# Mutating a nanobody against a bacterial hotdog fold thioesterase

The nanobody studied here covers a patch of beta strands and an adjoining loop on a bacterial hotdog fold thioesterase. The strands display charged side chains among aromatic and aliphatic ones, while the loop offers an arginine, a glutamate, a leucine and the exposed backbone of two glycines.

Target sequence: MIDPQIEAQLRADAYARALGANIEAIEPGYSRVSLVVTPDMLNFHGITHGGVVFSLADIAFAAAGNSHGQTAVALNVNISFTNATGAGAHLVAEAREVNLGRATGLYEIVVTEREGGQLIAQCLATVYRKREYFGRGV

Starting nanobody: EVQLVESGGGVVQPGGSLRLSCAASGFTIYYADMAWYRQAAGIERELIASIKTFDRISYVDSVKGRFTISRDNSENTMYLQMNSLRAEDTGLYYCARLLDVDGDDVYWGQGTLVTVSS

The two are predicted to dock like this:
């Protein structure tokens, strides 16, 4: 269980709110975020825009990467898109911490379609951890 | 359509072993949050083991060390290996797919009966 002040700040993600994403869980080195795809999120082929899928993954990545209270920013993200979805799809992104280095952290993120359980995208991503903390009391 | 079909239940002596199977259809089990529940006569169903995304596994204390949850993604099937069975393990065993973190949205199988008796 993470510090409630850290959790509250992570849940105040303005982009997640604008996108309509729901931050369902945040734990040390883990997060789960969901989104229902709307018609405004489709590309010119009528499928869920890759940018929406990436945004959902990135929100999960940021929550997991910053779950320890040390400021962490994205250094690198590699994403592979494996299956298409459309309007009405319930997407779930889950991020887990794979490894912590001295100034870096490695995370795996998977995006799935909830009803069918299909893999929609998979990421491997690295944060850079700054020497500053947020949500600290004393 | 989501379907969960349990099998492998039966009668076994105390100290014996059984392996339960849950064949899933209508969804891909690998990324789903899955669980085993059991229901003894006269009590509510209880969660006994779960396997979630990233193979995050948990057990209740009463089965820890004796039961092993696993899944075979090529067969789209979840398993529960039950060793060192005791009389108090008797009950209906249900496969479940958990759709939310609160456990309010669950797909259930029909159950398979396990009886541990001499």
């Amino acid at each position: 269980m993470i510090d409630p002040q850290i959790e509250a700040q992570l849940r105040a993600d303005a982009y997640a709110r604008a996108l309509g994403a729901n931050i369902e869980a945040i734990e040390p080195g883990y997060s789960r975020v969901s989104l229902v795809v709307t018609p405004d999120m489709l590309n010119f082929h009528g499928i869920t825009h890759g940018g929406v899928v990436f945004s959902l993954a990135d929100i999960a990545f940021a929550a997991a990467g910053n779950s320890h209270g040390q400021t962490a920013v994205a250094l690198n993200v590699n994403i592979s898109f494996t299956n298409a979805t459309g309007a009405g799809a319930h997407l779930v992104a889950e991020a887990r911490e794979v490894n912590l280095g001295r100034a870096t952290g490695l995370y795996e993120i998977v995006v799935t379609e909830r009803e069918g359980g299909q893999l929609i995208a998979q990421c491997l991503a690295t944060v850079y951890r700054k020497r500053e903390y947020f949500g600290r009391g004393v | 359509e989501v379907q969960l079909v349990e099998s492998g239940g039966g009668v076994v002596q105390p100290g014996g072993s059984l392996r339960l199977s849950c064949a899933a259809s209508g969804f891909t089990i690998y990324y789903a949050d899955m669980a085993w529940y059991r229901q003894a006569a006269g009590i509510e169903r209880e969660l006994i083991a779960s396997i979630k995304t990233f193979d995050r596994i948990s057990y209740v204390d009463s089965v820890k060390g004796r039961f092993t949850i696993s899944r075979d993604n090529s067969e789209n099937t979840m398993y529960l290996q039950m060793n060192s069975l005791r009389a108090e393990d008797t009950g209906l065993y249900y496969c479940a797919r958990l759709l939310d973190v609160d456990g309010d949205d669950v797909y259930w199988g029909q159950g398979t009966l396990v009886t541990v008796s001499s």

Residues are numbered sequentially along each chain, not by an antibody scheme. However plausible they look, all structures and binding effects described here are computed, not measured.

In the starting model, the nanobody's three binding loops share the site: CDR2 lies on the strands, CDR3 mainly meets the target's loop, and CDR1 touches both. Each mutant is made from the best design so far and compared with it.

## Arginine 56 to serine

What happens when this long, charged CDR2 residue becomes a small polar one?

Prediction: The modelled interaction gets much weaker. Binder Arg56 lies against target Tyr30, hydrogen bonds to it and forms a salt bridge with target Glu94. The mutant cannot be placed reliably, probably because serine has neither the reach nor the charge for these contacts. Arg56 stays.

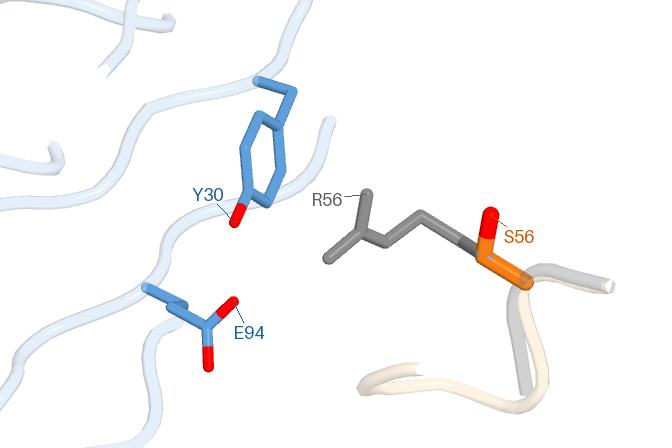
Arginine 56 to serine, overlaid on the earlier pose, with the old side chain gray, the new one orange and target Tyr30 and Glu94 blue. The close-ups each come from a single predicted structure, whose polar contacts are dashed; the description keeps to bonds found in a majority of the models.

## Aspartate 105 to tryptophan

How does a bulky aromatic fare in place of this CDR3 acid?

Prediction: It is strongly disfavored by the calculation. Binder Asp105 forms a salt bridge with target Arg114, and no dependable binding arrangement emerges with tryptophan. Lost charge pairing is a likely cause, though bulk may contribute. Asp105 is kept.

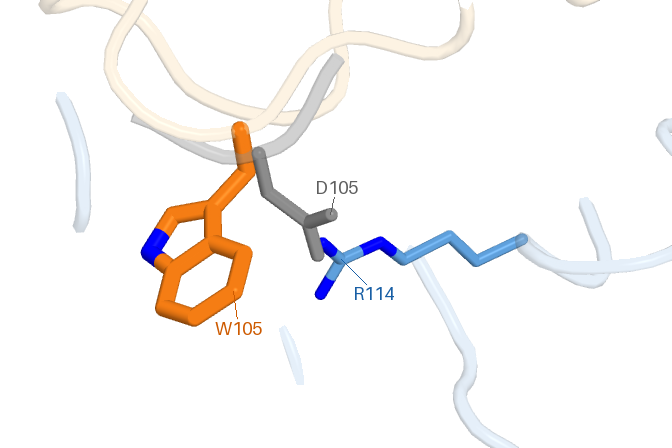
Aspartate 105 to tryptophan, overlaid on the earlier pose beside target Arg114.

## Tyrosine 30 to lysine

What follows when the binder's own Tyr30, in CDR1, becomes lysine?

Prediction: The mutation is predicted to strengthen binding, and this mutant becomes the best design so far. Neither side chain touches the target consistently, so direct contacts do not explain the gain.

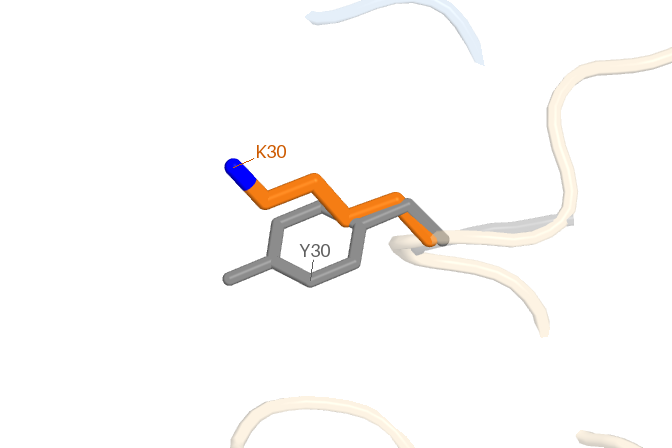
Tyrosine 30 to lysine on the binder, with no target residue near enough to draw.

## Arginine 97 to threonine

What does a short, branched side chain do at this CDR3 position?

Prediction: The mutant comes out far behind. Binder Arg97 hydrogen bonds to the backbone of target Arg114 and Glu115. Threonine is probably too short to reach that loop, and the nanobody's placement becomes uncertain. Arg97 remains.

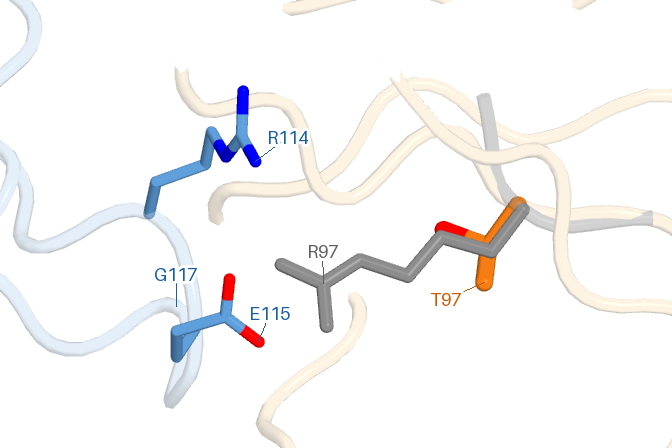
Arginine 97 to threonine, overlaid on the earlier pose near target Arg114, Glu115 and Gly117.

## Leucine 99 to aspartate

What is the effect of putting an acid in place of this CDR3 leucine?

Prediction: Binding is predicted to weaken greatly, so Leu99 stays. Its backbone hydrogen bonds to target Arg32, and it rests against target Arg114. An acid might seem suited to these arginines, yet the mutant yields no trustworthy complex. The position may depend on nonpolar contact with the arginine side chain, which aspartate supplies poorly.

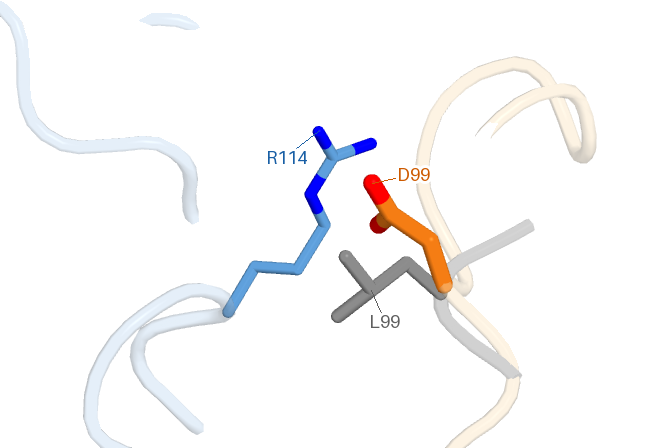
Leucine 99 to aspartate, overlaid on the earlier pose beside target Arg114.

## Tyrosine 31 to phenylalanine

How does the design respond when this CDR1 ring has no hydroxyl?

Prediction: The calculation strongly disfavors the mutation, and it is dropped. Binder Tyr31 sits against target Val110, Thr112 and Leu119. Phenylalanine could in principle cover the same largely nonpolar patch, but the mutant has no well-defined pose. The hydroxyl appears to matter, although the contacts do not show why.

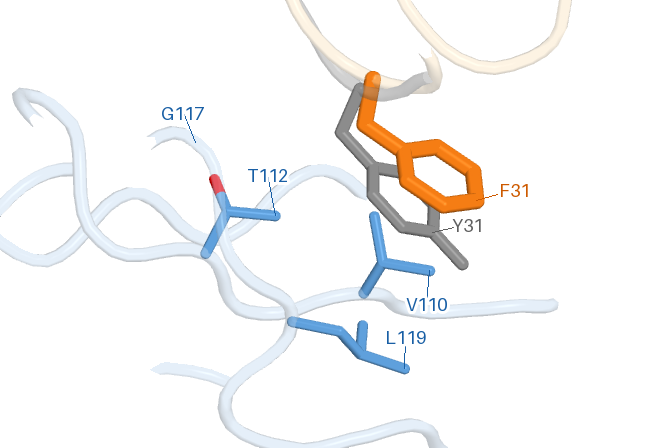
Tyrosine 31 to phenylalanine, overlaid on the earlier pose near target Val110, Thr112 and Leu119.

## Arginine 97 to leucine

What if this CDR3 arginine becomes a nonpolar residue?

Prediction: The modelled interaction gets far weaker, and Arg97 is retained. Leucine's side chain cannot donate hydrogen bonds to the backbone of target Arg114 and Glu115, which plausibly explains why no convincing complex is found.

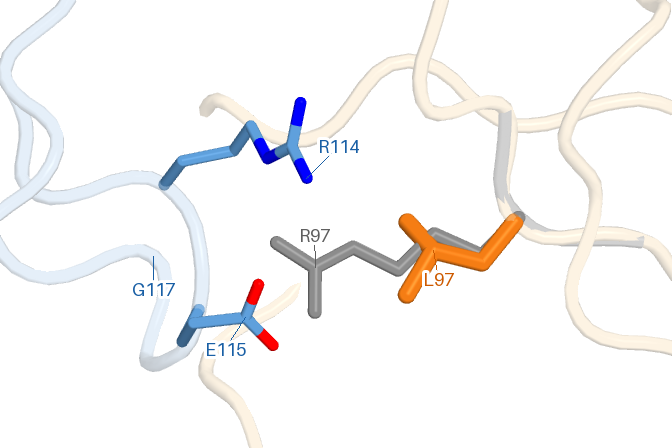
Arginine 97 to leucine, overlaid on the earlier pose near target Arg114, Glu115 and Gly117.

## Threonine 53 to tyrosine

How does a larger hydroxyl-bearing residue fare at this CDR2 position?

Prediction: It falls far behind in the prediction. Binder Thr53 touches target Glu94 and hydrogen bonds to it, whereas the mutant cannot be positioned with confidence. Tyrosine carries its hydroxyl much farther out, on a ring that may crowd the target's strands. Thr53 stays.

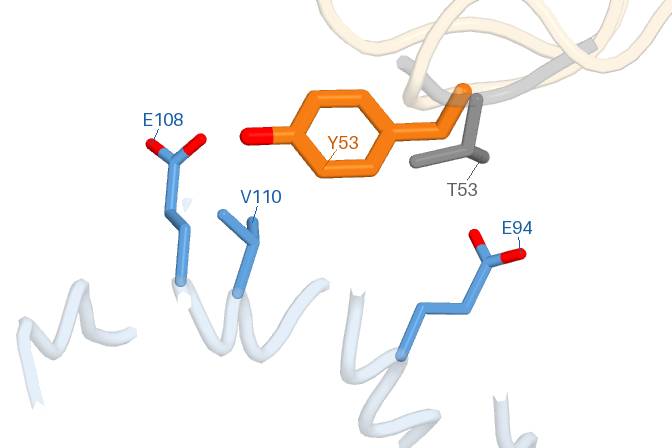
Threonine 53 to tyrosine, with target Glu94, Glu108 and Val110.

## Threonine 53 to arginine

What does a long, positive side chain do at the same position?

Prediction: Arginine is predicted to weaken binding sharply and is not adopted. It could in principle replace threonine's hydrogen bond to target Glu94 with a salt bridge, but no reliable pose supports that. As with tyrosine, size may be the obstacle.

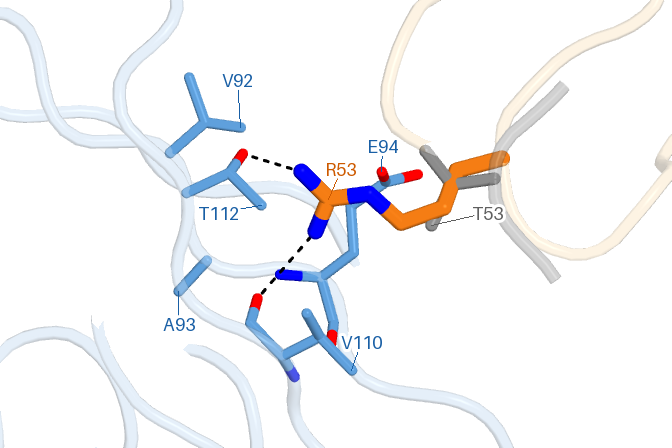
Threonine 53 to arginine, with target Val92, Glu94, Val110 and Thr112.

## Lysine 30 to arginine

Does it matter which positive residue occupies this CDR1 position?

Prediction: The modelled interaction is essentially unchanged, and Lys30 stays. Neither residue makes lasting contact with the target, and both carry the same charge, which is consistent with a neutral exchange.

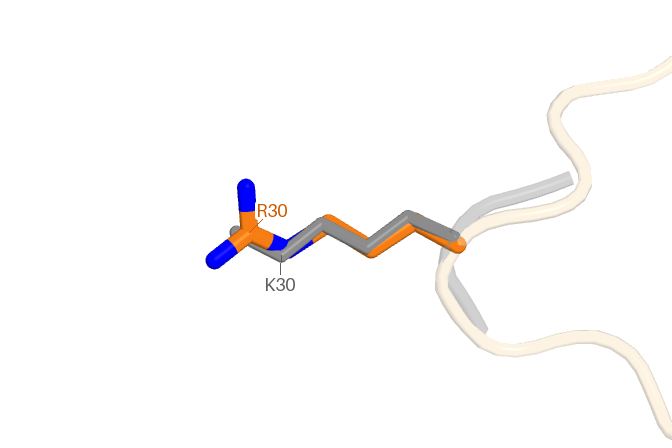
Lysine 30 to arginine, with no target residue near enough to draw.

## Aspartate 105 to tryptophan, with Lys30 present

How does this CDR3 mutation fare now that the binder carries Lys30?

Prediction: It again comes out far behind. The salt bridge from binder Asp105 to target Arg114 disappears, and tryptophan finds no persistent contact to replace it. The same outcome in both backgrounds suggests that the charge pair matters. Asp105 is kept.

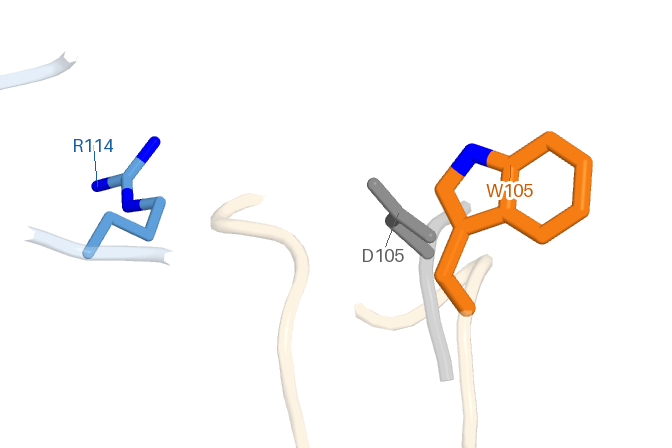
Aspartate 105 to tryptophan, with target Arg114.

## Tyrosine 31 to methionine

What happens when a flexible nonpolar chain replaces this CDR1 ring?

Prediction: Predicted binding becomes much weaker, so Tyr31 remains. Where tyrosine covers target Val110, Thr112 and Leu119, methionine leaves the nanobody without a clear placement. Hydrophobic character alone seems insufficient on this patch.

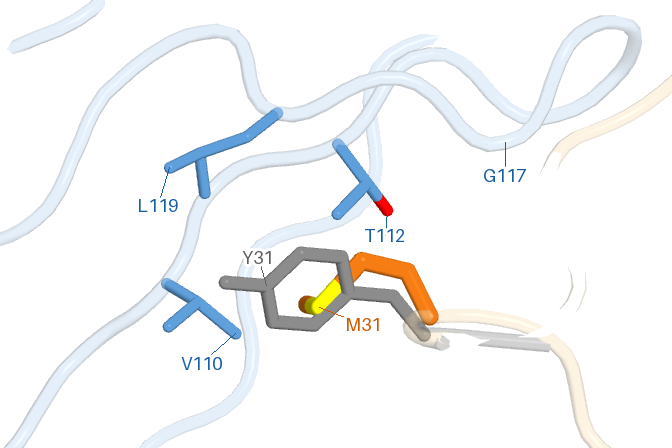
Tyrosine 31 to methionine, overlaid on the earlier pose near target Val110, Thr112 and Leu119.

## Phenylalanine 54 to tyrosine

What comes of adding a hydroxyl to this CDR2 ring?

Prediction: The mutant is heavily disfavored by the calculation. Binder Phe54 nestles among target Tyr30, Glu94, Ala95, Arg96, Glu108 and Val110, and with tyrosine the binding arrangement becomes uncertain. Such close surroundings may leave no room for a hydroxyl, or bury it without a well-placed partner. Phe54 stays.

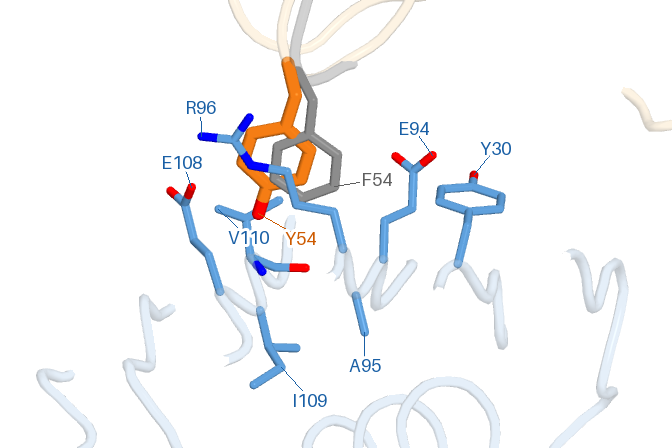
Phenylalanine 54 to tyrosine, overlaid on the earlier pose among target Tyr30, Glu94, Arg96, Glu108 and Val110.

## Arginine 97 to glutamate

What does reversing the charge at this CDR3 position do?

Prediction: The modelled interaction gets much weaker, and Arg97 is kept. Glutamate cannot donate arginine's hydrogen bonds to the backbone of target Arg114 and Glu115, and no credible pose results. Since neutral threonine and leucine also fare badly, losing a long donor is a likelier common cause than charge repulsion.

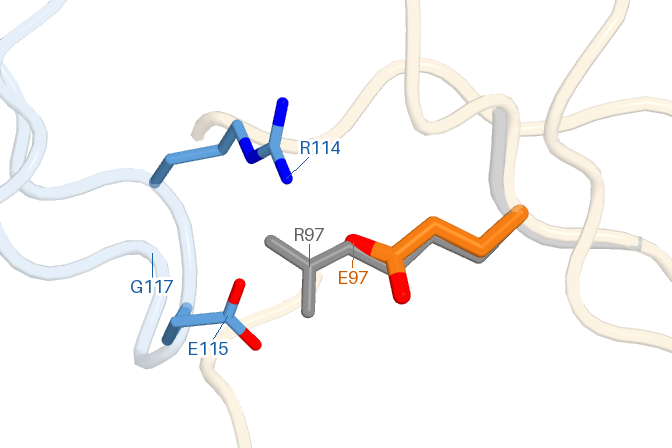
Arginine 97 to glutamate, overlaid on the earlier pose near target Arg114, Glu115 and Gly117.

## Aspartate 104 to lysine

What does the opposite reversal do elsewhere in CDR3?

Prediction: It is favored by the calculation, and Lys104 joins Lys30 in the best design so far. Neither aspartate nor lysine holds a contact with the target here, so the contacts leave the gain unexplained. A longer-range attraction to the site's glutamates is one possibility.

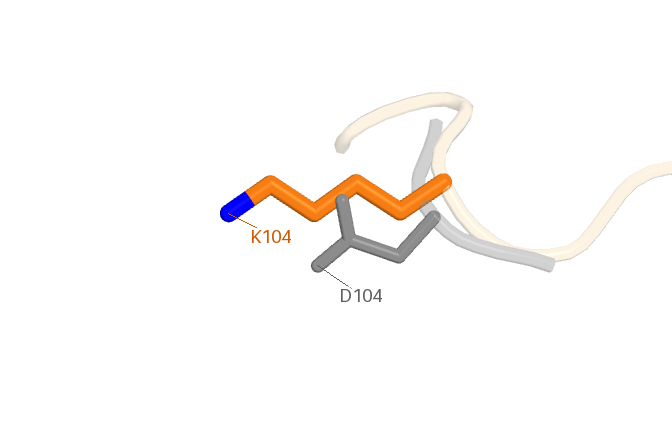
Aspartate 104 to lysine, with no target residue near enough to draw.

## Phenylalanine 27 to leucine

How does a smaller nonpolar residue fare in place of this CDR1 ring?

Prediction: The mutant comes out ahead, and Leu27 is carried forward. Like phenylalanine, leucine rests against target Gly116. The new contacts lie in CDR3: the backbone of binder Leu99 regains a hydrogen bond to target Arg114 seen in the starting model, and binder Tyr107 gains one to target Glu115. The smaller residue may let the nanobody settle more closely around the target's loop.

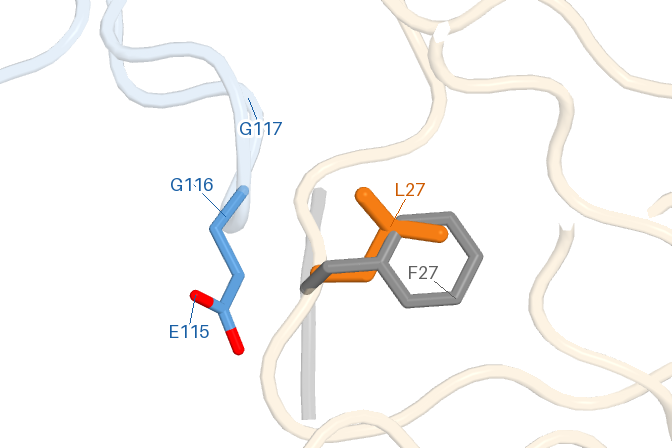
Phenylalanine 27 to leucine, with target Glu115, Gly116 and Gly117.

## Tyrosine 31 to isoleucine

What if a branched aliphatic residue takes this CDR1 position?

Prediction: The mutation is predicted to weaken binding greatly, and Tyr31 stays. No dependable model shows isoleucine taking over the contacts with target Val110, Thr112 and Leu119. Together with phenylalanine and methionine, this suggests a need for tyrosine's full length or its polar tip.

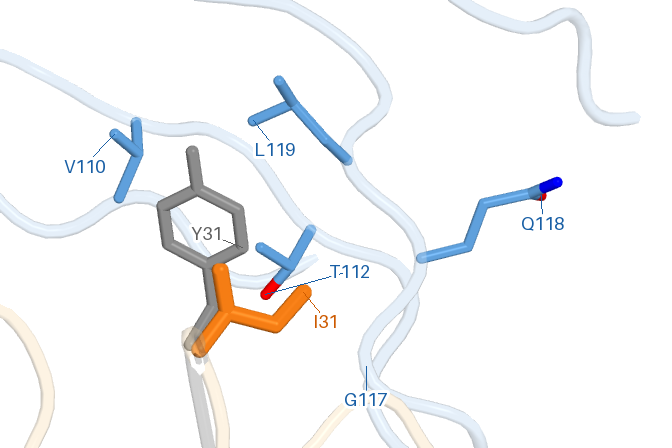
Tyrosine 31 to isoleucine, overlaid on the earlier pose near target Val110, Thr112 and Leu119.

## Threonine 53 to lysine

What is the effect of a slender, positive side chain at this CDR2 position?

Prediction: The mutant comes out behind, so Thr53 is retained. Lysine trades threonine's hydrogen bond to target Glu94 for a salt bridge and also touches target Val110 and Thr112, but its charge lies near target Arg32. Binder Arg56 loses its salt bridge with target Glu94 and pairs with target Glu27 instead, while binder Tyr31 loses contact with target Val110. The new charge pair seems not to repay the repulsion and the disturbance to its neighbors.

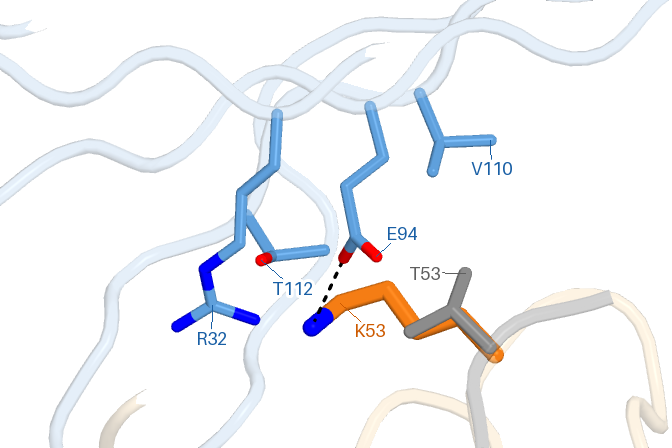
Threonine 53 to lysine, with target Arg32, Glu94, Val110 and Thr112.

## The resulting design

The best design overall combines phenylalanine 27 to leucine, tyrosine 30 to lysine and aspartate 104 to lysine. It comes out far ahead of the starting nanobody in the prediction, with a confidently modelled interface.

Final nanobody: EVQLVESGGGVVQPGGSLRLSCAASGLTIKYADMAWYRQAAGIERELIASIKTFDRISYVDSVKGRFTISRDNSENTMYLQMNSLRAEDTGLYYCARLLDVDGKDVYWGQGTLVTVSS

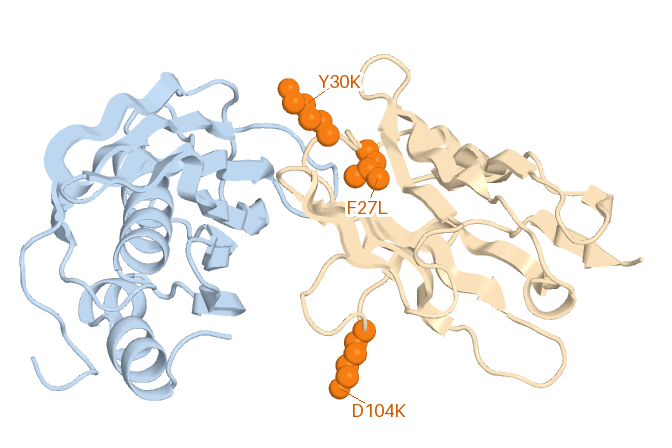
The whole final complex, with the target pale blue, the binder pale orange and the side chains that differ from the start as orange spheres.

## What this target wants from a binder

On the strands, the predictions favor a close-fitting CDR2: a small hydrogen-bonding threonine at 53, a plain aromatic ring at 54 and an arginine at 56 that reaches target Tyr30 and Glu94. Over target Val110, Thr112 and Leu119, they favor tyrosine at binder position 31 above every nonpolar replacement tried.

At the target's loop, they favor a long hydrogen-bond donor at binder position 97 for the exposed backbone, with leucine at 99 and an acid at 105 engaging target Arg114. The predicted gains come from outside this core: leucine at binder position 27, a positive residue at 30 and lysine at 104.

The calculations argue against enlarging binder Thr53, adding a hydroxyl to Phe54, removing one from Tyr31 or giving up the charged residues at 56, 97 and 105. They also caution against adding a charge merely because an opposite one lies nearby, which is disfavored at both 53 and 99.